# Mutating a minibinder against a Holdemania PTS subunit IIB

Target, the PTS mannose/fructose/sorbose transporter subunit IIB from Holdemania: MIKLIRSDDRLIHGQCVTQIVKLYAIQHILVIDDFTATNPFLKRIFEKAVPSNITAEALTFDQAISAARKAVDNEVSTLILMKTPLVMQRLLEAVEDLPKDLNIASLAAGQDRTAVTKYAYLTPQEISAVKQMSEDGVHIWFRLIPTSPCTEWDSIKMNY

Starting minibinder, 63 residues: MYLSKKEQKEIKKLLIKLAKEYVKEGGKSEKTFEKIKKAIKKIIFKSEGPGFYELYQILIKYL

Co-folded model of the target and the binder:
Amino acid sequence: MIKLIRSDDRLIHGQCVTQIVKLYAIQHILVIDDFTATNPFLKRIFEKAVPSNITAEALTFDQAISAARKAVDNEVSTLILMKTPLVMQRLLEAVEDLPKDLNIASLAAGQDRTAVTKYAYLTPQEISAVKQMSEDGVHIWFRLIPTSPCTEWDSIKMNY
Amino acid sequence: MYLSKKEQKEIKKLLIKLAKEYVKEGGKSEKTFEKIKKAIKKIIFKSEGPGFYELYQILIKYL
Repeated sequence: MIKLIRSDDRLIHGQCVTQIVKLYAIQHILVIDDFTATNPFLKRIFEKAVPSNITAEALTFDQAISAARKAVDNEVSTLILMKTPLVMQRLLEAVEDLPKDLNIASLAAGQDRTAVTKYAYLTPQEISAVKQMSEDGVHIWFRLIPTSPCTEWDSIKMNY
Repeated sequence: MYLSKKEQKEIKKLLIKLAKEYVKEGGKSEKTFEKIKKAIKKIIFKSEGPGFYELYQILIKYL
């Protein structure tokens, strides 16, 4: 069962992961990131460095399609992580029964990015993807960690 | 308890040293891999600093 789908440009960091694992009773983490998945050393570090009571996989997007389909139907409480909302849009197109719910956390400031929250700076392409997913019935909400304030996309979408 | 910024810098320097050792050993040393893994876990889970991706970007320059 997929318990949370989260976009975070840092993927796994500090207390965010620990709090999320505890809050959602996560047993398995799927990271969708081609860079991590295709580098054997980075993949191994990621999969071995998670807390000892959980398991993890770093997958390419193509590998993630079948893994996400299995996670929809199995009894393993699964967290899906990605670096950008663009990956969620692609995943929704490929996985029919994927939960229509996306947490957006950190997206670092940079050139050609708009501050949607204090820690989520989106490109025009990412904003377009979020708008389209929301129009397609995806619940999109911004929260950095479980103890942070939550900003609903529906509450701010008029500004974009 | 969380690591200080000074301690974080020291562990990052250790990571670079370990990455160079790992390459020098042919990229197969389990002992060196375990040291790298332990250092990464320490920064990730005992600080408010970088995540896995940022540490990986530092390390790939040497791997």

All structures and effects described here were predicted by a structural model and remain unverified by experiment.

The site combined a target loop, Arg10 to Gly14, with a helical surface bearing hydrophobic Phe35, Phe41, Leu42, Ile45, Phe46 and Ala49. Target Arg44, Lys48 and Lys83 added positive charge. The binder engaged it mainly through helices 2 and 3.

## Mutant 1: isoleucine 40 to arginine, phenylalanine 52 to arginine, leucine 63 to isoleucine

Binder Ile40 touched target Ile45, and Leu63 touched target Phe41. Binder Phe52 lay among target Ile12, Ile45, Phe46 and Ala49. Given these mutations, the binder was predicted to bind far worse than the starting baseline. No reliable pose emerged, probably because two charges had entered a hydrophobic interface.

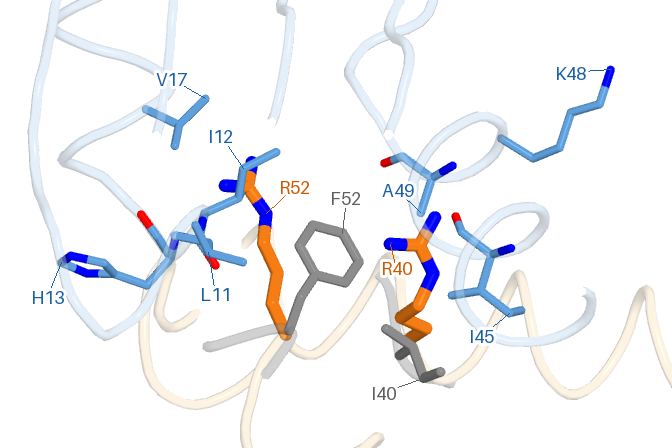
Phenylalanine 52 and isoleucine 40 to arginine, overlaid on the earlier pose, with old side chains gray, new ones orange, and target residues including Ile12 and Ile45 blue. Dashes in these pictures mark polar contacts in a single prediction; only those that persist from model to model count as bonds in the text.

## Mutant 2: lysine 37 to leucine, phenylalanine 45 to tyrosine, phenylalanine 52 to tryptophan

Binder Lys37 touched target Lys48, Phe45 touched target Pro51, and Phe52 occupied the hydrophobic patch. With these mutations, the binder likely ranked above the baseline, and replaced it.

Leu37 added target Ile45 and Ala49, and Tyr45 hydrogen-bonded to the latter's backbone. Trp52 reached target Leu11 and Leu42, hydrogen-bonded to Thr36, and paired backbones with Arg10 as well as Ile12. Fuller packing and new hydrogen bonds plausibly shared the credit.

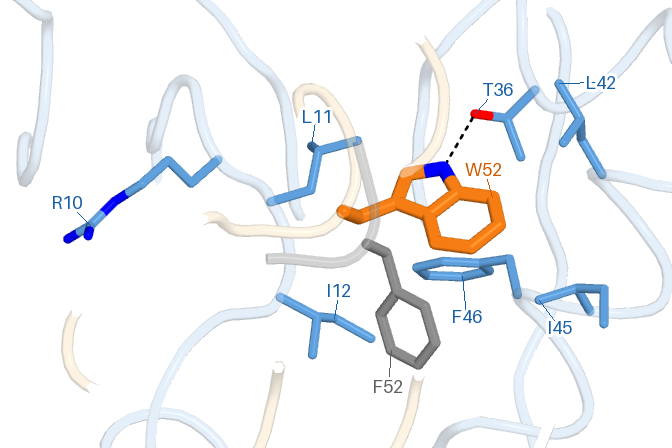
Phenylalanine 52 to tryptophan, with target Thr36, Leu42 and Phe46.

## Mutant 3: isoleucine 36 to leucine, leucine 37 to methionine

In helix 2, Ile36 touched target Phe41, and Leu37 touched target Ile45, Lys48 and Ala49. The computed consequence for complex formation was negligible, so the baseline stayed. Leu36 shifted to target Ile45 and Met37 kept the same partners, suggesting tolerance for similar hydrophobic side chains.

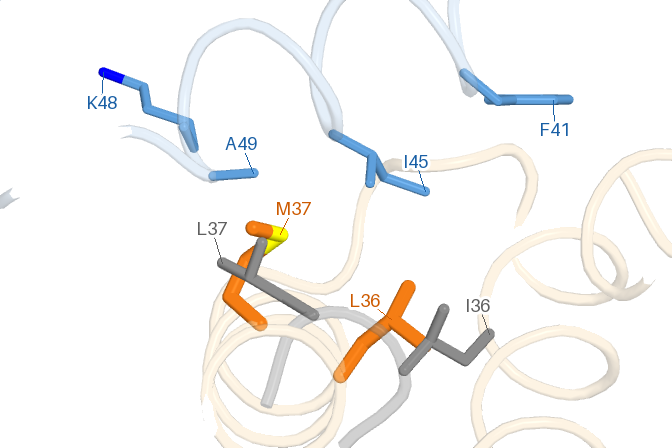
Isoleucine 36 to leucine and leucine 37 to methionine, with target Phe41 and Ile45.

## Mutant 4: glutamate 48 to tyrosine, tyrosine 53 to histidine

The backbone of binder loop residue Glu48 bonded to target Arg10, and Tyr53 rested against target Lys83. The pair was expected to leave the complex about as strong, and was not kept. Tyr48 only grazed target Arg10, while His53 hydrogen-bonded to target Lys83, perhaps an even trade.

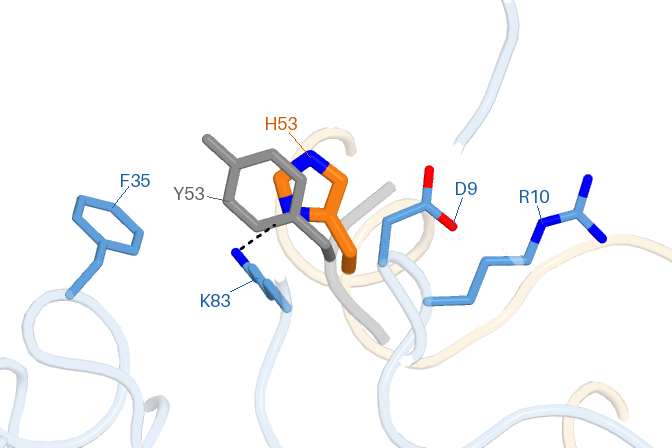
Tyrosine 53 to histidine, with target Arg10 and Lys83.

## Mutant 5: tyrosine 53 to asparagine, isoleucine 60 to valine

In helix 3, Tyr53 leaned on target Lys83, while Ile60 had no steady partner. Given both mutations, the binder was predicted to bind better, and became the baseline. Asn53 and binder Tyr56 now hydrogen-bonded to target Lys83, and Val60 met target Phe35 and Leu42. Smaller side chains may have let the helix settle closer.

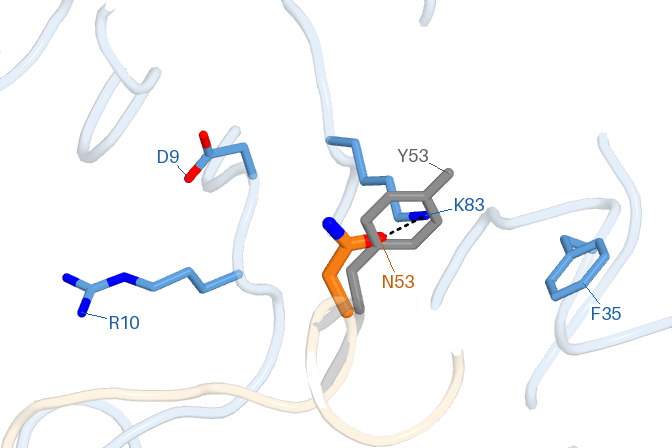
Tyrosine 53 to asparagine, with target Arg10 and Lys83.

## Mutant 6: phenylalanine 33 to tryptophan, lysine 41 to glutamate, tyrosine 56 to phenylalanine

Binder Phe33 covered target Phe41, Arg44, Ile45 and Lys48, and Lys41 touched target Ala49. Tyr56 met target Phe35, Leu42 and Lys83. With these mutations, the binder likely ranked far below the baseline.

Trp33 retained only target Arg44 and Ile45, Glu41 made little contact, and Phe56 lacked the hydroxyl for bonding to target Lys83. Any of these could have contributed.

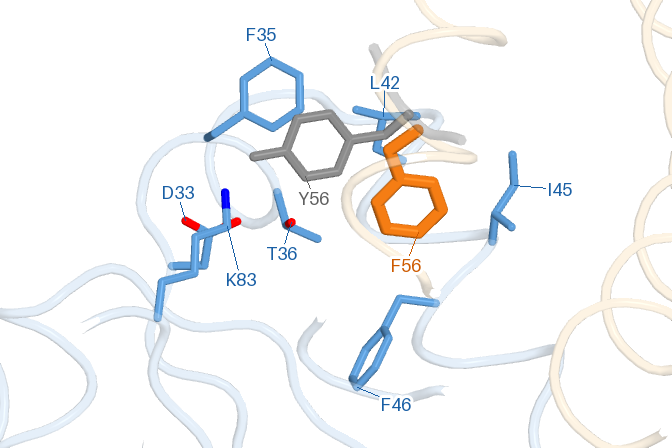
Tyrosine 56 to phenylalanine, with target Phe35, Leu42 and Lys83.

## Mutant 7: proline 50 to isoleucine

Pro50, in the loop between binder helices 2 and 3, brushed target His13. The modelled consequence for complex formation was a gain, and the mutation was kept. Ile50 only skimmed target His13 and Gly14, so contacts did not explain it. Removing proline may have relaxed the loop.

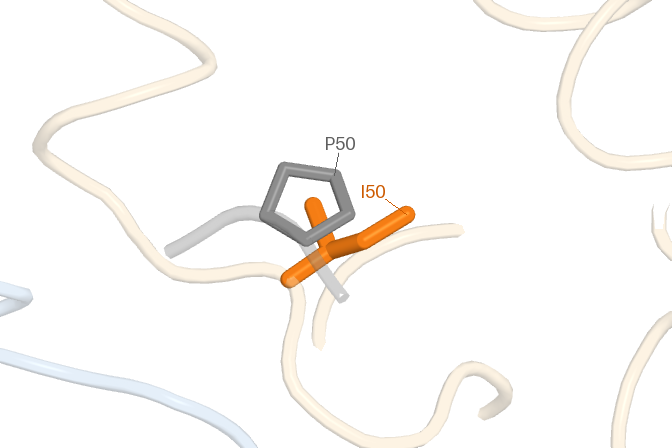
Proline 50 to isoleucine, with no target residue near enough to draw.

## Mutant 8: leucine 37 to phenylalanine, lysine 41 to leucine, tryptophan 52 to tyrosine

Binder Leu37 and Lys41 both met target Ala49, while Trp52 lay against target Thr36, Leu42, Ile45 and Phe46. This set was expected to weaken the complex greatly.

Leu41 kept target Ala49, but Phe37 lost it. Tyr52 touched only target Arg10 and Phe46, without tryptophan's hydrogen bonds, and Asn53 lost its bond to target Lys83. The start of helix 3 had probably loosened.

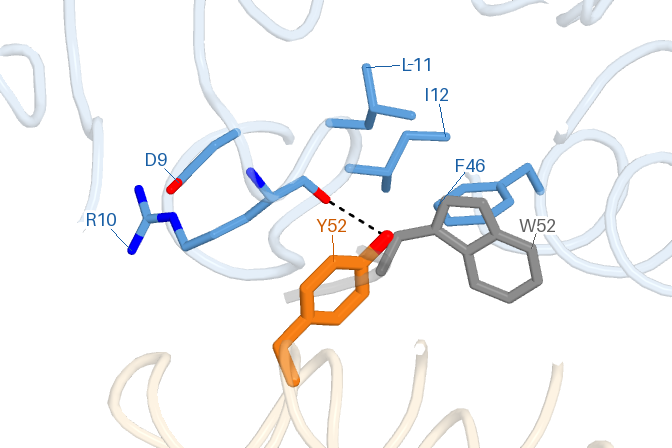
Tryptophan 52 to tyrosine, the old binder overlaid on the new pose, with target Arg10 and Phe46.

## Mutant 9: phenylalanine 33 to tryptophan, tyrosine 45 to serine

Binder Phe33 lay along the target helix, while Tyr45 touched target Gly14 and Pro51 and bonded to Ala49. So mutated, the binder was predicted to bind far worse. Trp33 kept the same partners, but Ser45 merely grazed target Gly14. Losing tyrosine's reach was a likely cause, although Trp33 had also featured in mutant 6.

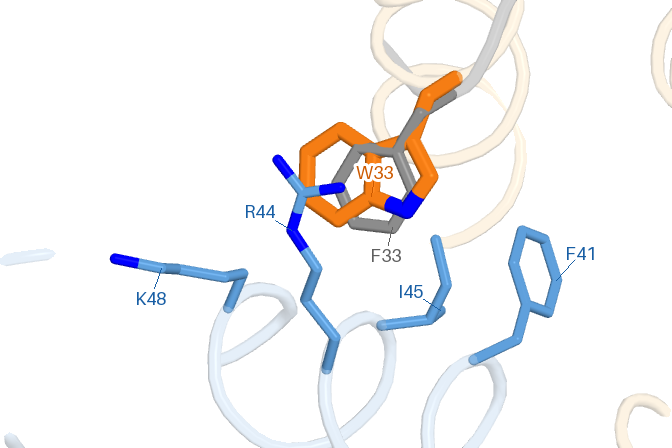
Phenylalanine 33 to tryptophan, with target Phe41, Arg44, Ile45 and Lys48.

## Mutant 10: isoleucine 40 to valine, leucine 59 to methionine, leucine 63 to methionine

The old residues touched target Ile45, Leu42 and Phe41, respectively. With these mutations, the binder likely ranked above the baseline, and was carried forward. Val40 and Met63 kept their partners, Met59 moved to target Phe41, and Val60 regained target Leu42. The hydrophobic surfaces may have fitted together more closely.

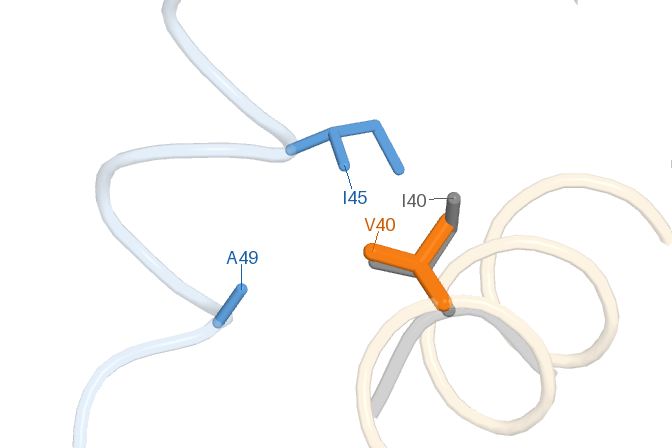
Isoleucine 40 to valine, with target Ile45 and Ala49.

## Mutant 11: leucine 37 to methionine, serine 47 to threonine

Binder Leu37 touched target Ile45, Lys48 and Ala49, and loop residue Ser47 brushed target Gly14. The computed consequence for complex formation was a large loss.

Contacts did not explain it: Met37 kept its partners, and Thr47 gained a backbone bond to target His13. Since mutant 3 had tolerated Met37, branched threonine might have strained the loop.

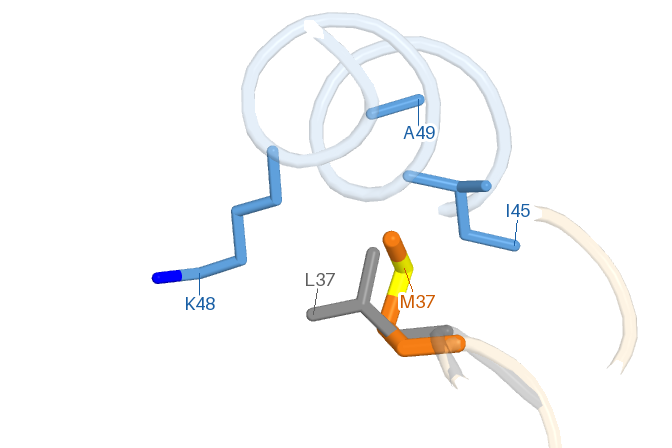
Leucine 37 to methionine, with target Ile45, Lys48 and Ala49.

## Mutant 12: valine 40 to aspartate, lysine 41 to arginine

Binder Val40 sat against target Ile45, and Lys41 against target Ala49. The pair was expected to weaken the complex severely.

Arg41 bonded to the target backbone from Lys48 to Val50, but Asp40 made scant contact, and Trp52 lost its bonds to target Arg10 and Thr36. The cost of placing a carboxylate against a hydrophobic surface probably outweighed the new bonds.

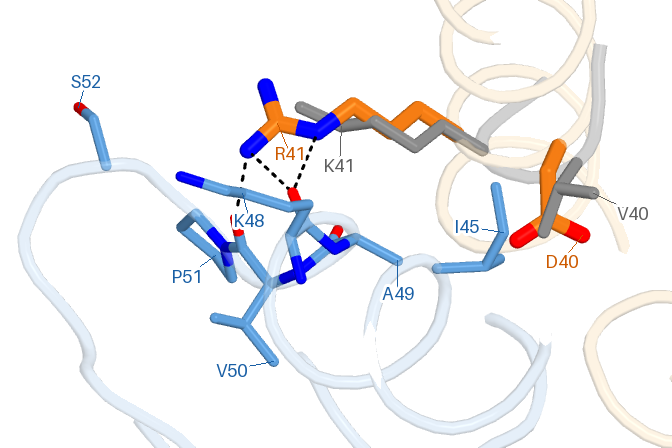
Valine 40 to aspartate and lysine 41 to arginine, with target Ile45, Lys48 and Ala49.

## Mutant 13: lysine 9 to glutamate

Lys9, in binder helix 1, had no lasting target contact. Given this mutation, the binder was predicted to bind much as before, and the baseline stayed. Glu9 also found no partner, so the charge reversal was probably too remote to matter.

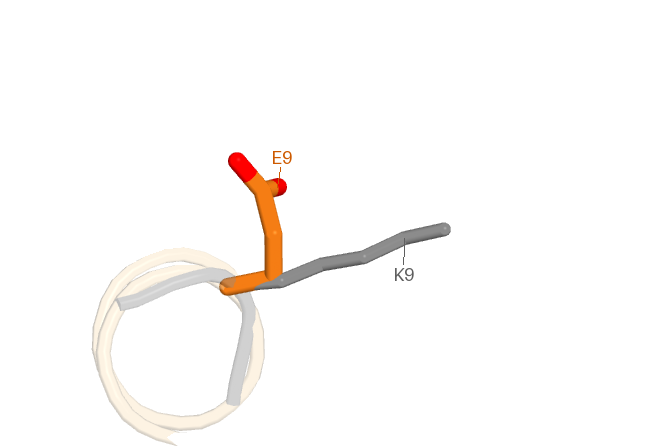
Lysine 9 to glutamate, with no target residue near enough to draw.

## Mutant 14: phenylalanine 33 to leucine, isoleucine 50 to threonine, glycine 51 to arginine

Binder Phe33 spanned the target helix, while Ile50 and Gly51 skimmed the target loop around His13. With these mutations, the binder likely ranked far below the baseline.

Leu33 lost target Phe41 and Lys48, Thr50 and Arg51 made little or no contact, and Trp52 lost its bond to target Arg10. Reduced packing or a distorted turn could have been responsible.

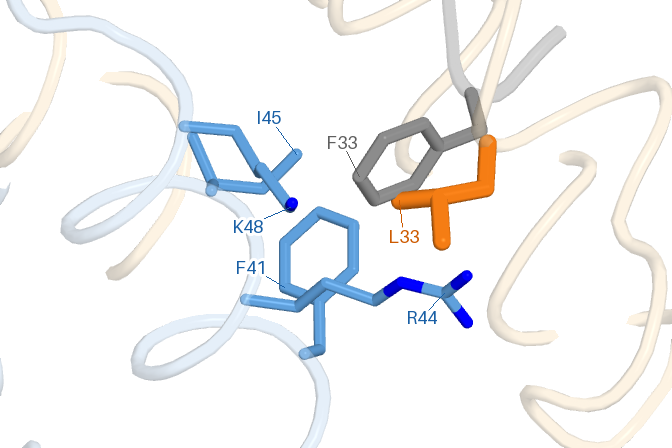
Phenylalanine 33 to leucine, with target Phe41, Arg44, Ile45 and Lys48.

## Mutant 15: alanine 19 to threonine, isoleucine 43 to leucine

Neither Ala19 in binder helix 1 nor Ile43 in helix 2 steadily touched the target. The modelled consequence for complex formation was a gain, and both mutations were kept. The new residues also lacked steady contacts, but binder Tyr45 gained target Val17, suggesting an indirect effect through the binder's own packing.

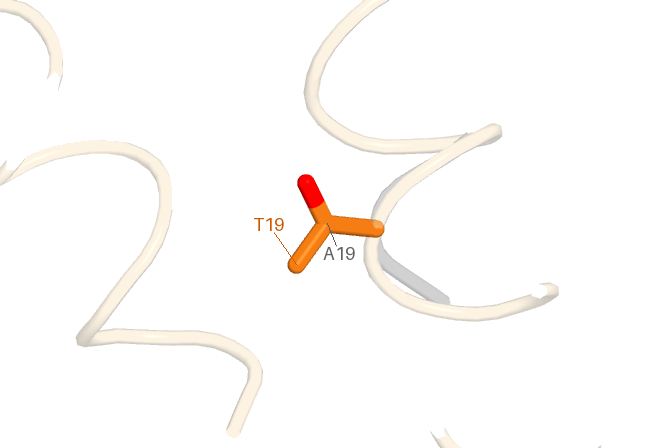
Alanine 19 to threonine, with no target residue near enough to draw.

## Mutant 16: tryptophan 52 to tyrosine

Binder Trp52 touched target Leu11, Leu42, Ile45 and Phe46 and hydrogen-bonded to Thr36. This mutation was expected to weaken the complex.

Tyr52 kept both backbone bonds but packed only against target Ile12, Phe46 and Ala49. The bond to target Thr36 vanished, as did that from Tyr56 to target Lys83. Tested alone, the change suggested that tryptophan's larger ring and NH suited this pocket.

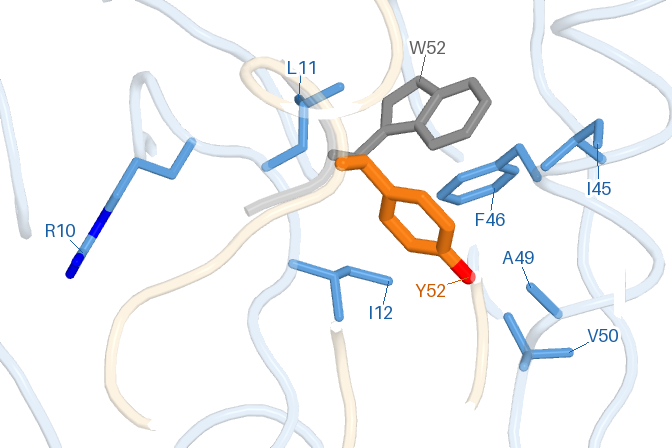
Tryptophan 52 to tyrosine, with target Ile12, Phe46 and Ala49.

## Mutant 17: isoleucine 44 to tyrosine

Ile44, in binder helix 2, touched target His13 and paired backbones with Gly14. Given tyrosine here, the binder was predicted to bind worse. Yet Tyr44 kept those contacts, added target Ile12 and Val17, and bonded to the Ile12 backbone. Contacts did not explain the loss, though the ring may have crowded the loop.

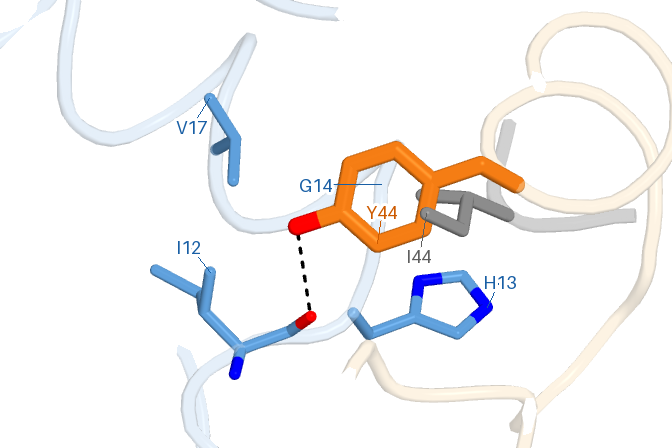
Isoleucine 44 to tyrosine, with target Ile12, His13, Gly14 and Val17.

## Mutant 18: tyrosine 2 to leucine

Tyr2, near the binder's N terminus, rested on target Gln15. With leucine, the binder likely ranked alongside the baseline, which stayed. Leu2 hardly reached target Gln15, suggesting that this peripheral contact contributed little.

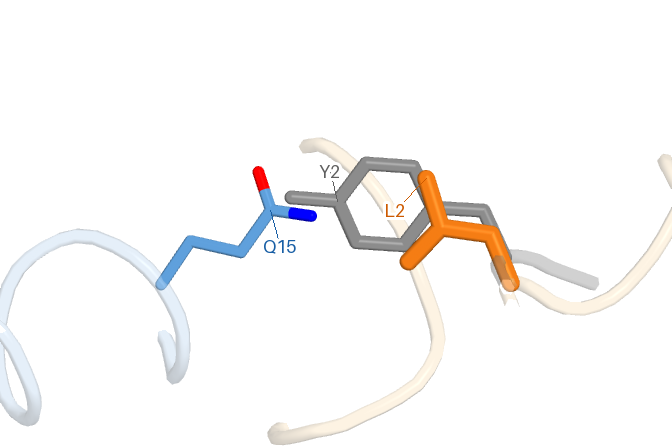
Tyrosine 2 to leucine, with target Gln15.

## Mutant 19: lysine 41 to methionine, glycine 51 to serine, tyrosine 56 to leucine

Binder Lys41 touched target Ala49, Gly51 skimmed the target loop, and Tyr56 met target Phe35, Leu42 and Lys83. These mutations were expected to weaken the complex.

Met41 and Leu56 preserved the packing, and Ser51 met target Arg10. However, position 56 lost its bond to target Lys83, and Trp52 its bond to target Arg10, either of which might have mattered.

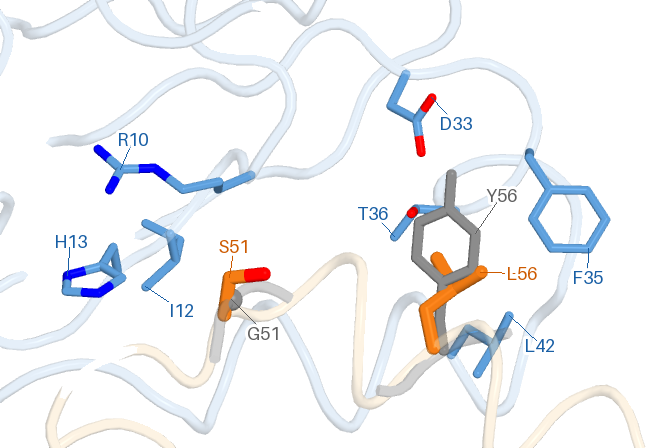
Tyrosine 56 to leucine and glycine 51 to serine, with target Arg10, Phe35 and Leu42.

## The final design

The best design was mutant 15, which also carried the mutations of mutants 2, 5, 7 and 10. It was predicted to bind far better than the start, with a confidently modelled interface.

Final sequence: MYLSKKEQKEIKKLLIKLTKEYVKEGGKSEKTFEKILKAVKKLIYKSEGIGWNELYQIMVKYM

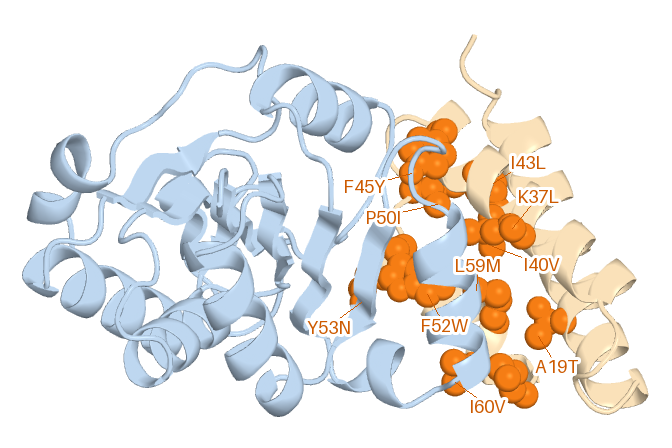
The final complex, with the target pale blue, the binder pale orange, and side chains differing from the start as orange spheres.

## What this target wants from a binder

The predictions favored tryptophan at binder position 52, filling the hydrophobic pocket and bonding to target Thr36 while its backbone paired with the target loop. Around it they favored a hydrophobic face of Phe33, Leu37, Val40, Met59, Val60 and Met63. Hydrogen bonds completed the interface, from Tyr45 to the backbone of target Ala49 and from Asn53 and Tyr56 to target Lys83. Most of these preferences came from combined mutations; single mutations supported Trp52, Ile44 and isoleucine over proline at 50.

The predictions disfavored tyrosine at binder positions 44 and 52. Less certainly, they argued against charge at 40 or 52, replacing Phe33, Gly51 or Tyr56, shrinking Tyr45, and threonine at 47. Extra contacts alone did not ensure better predicted binding.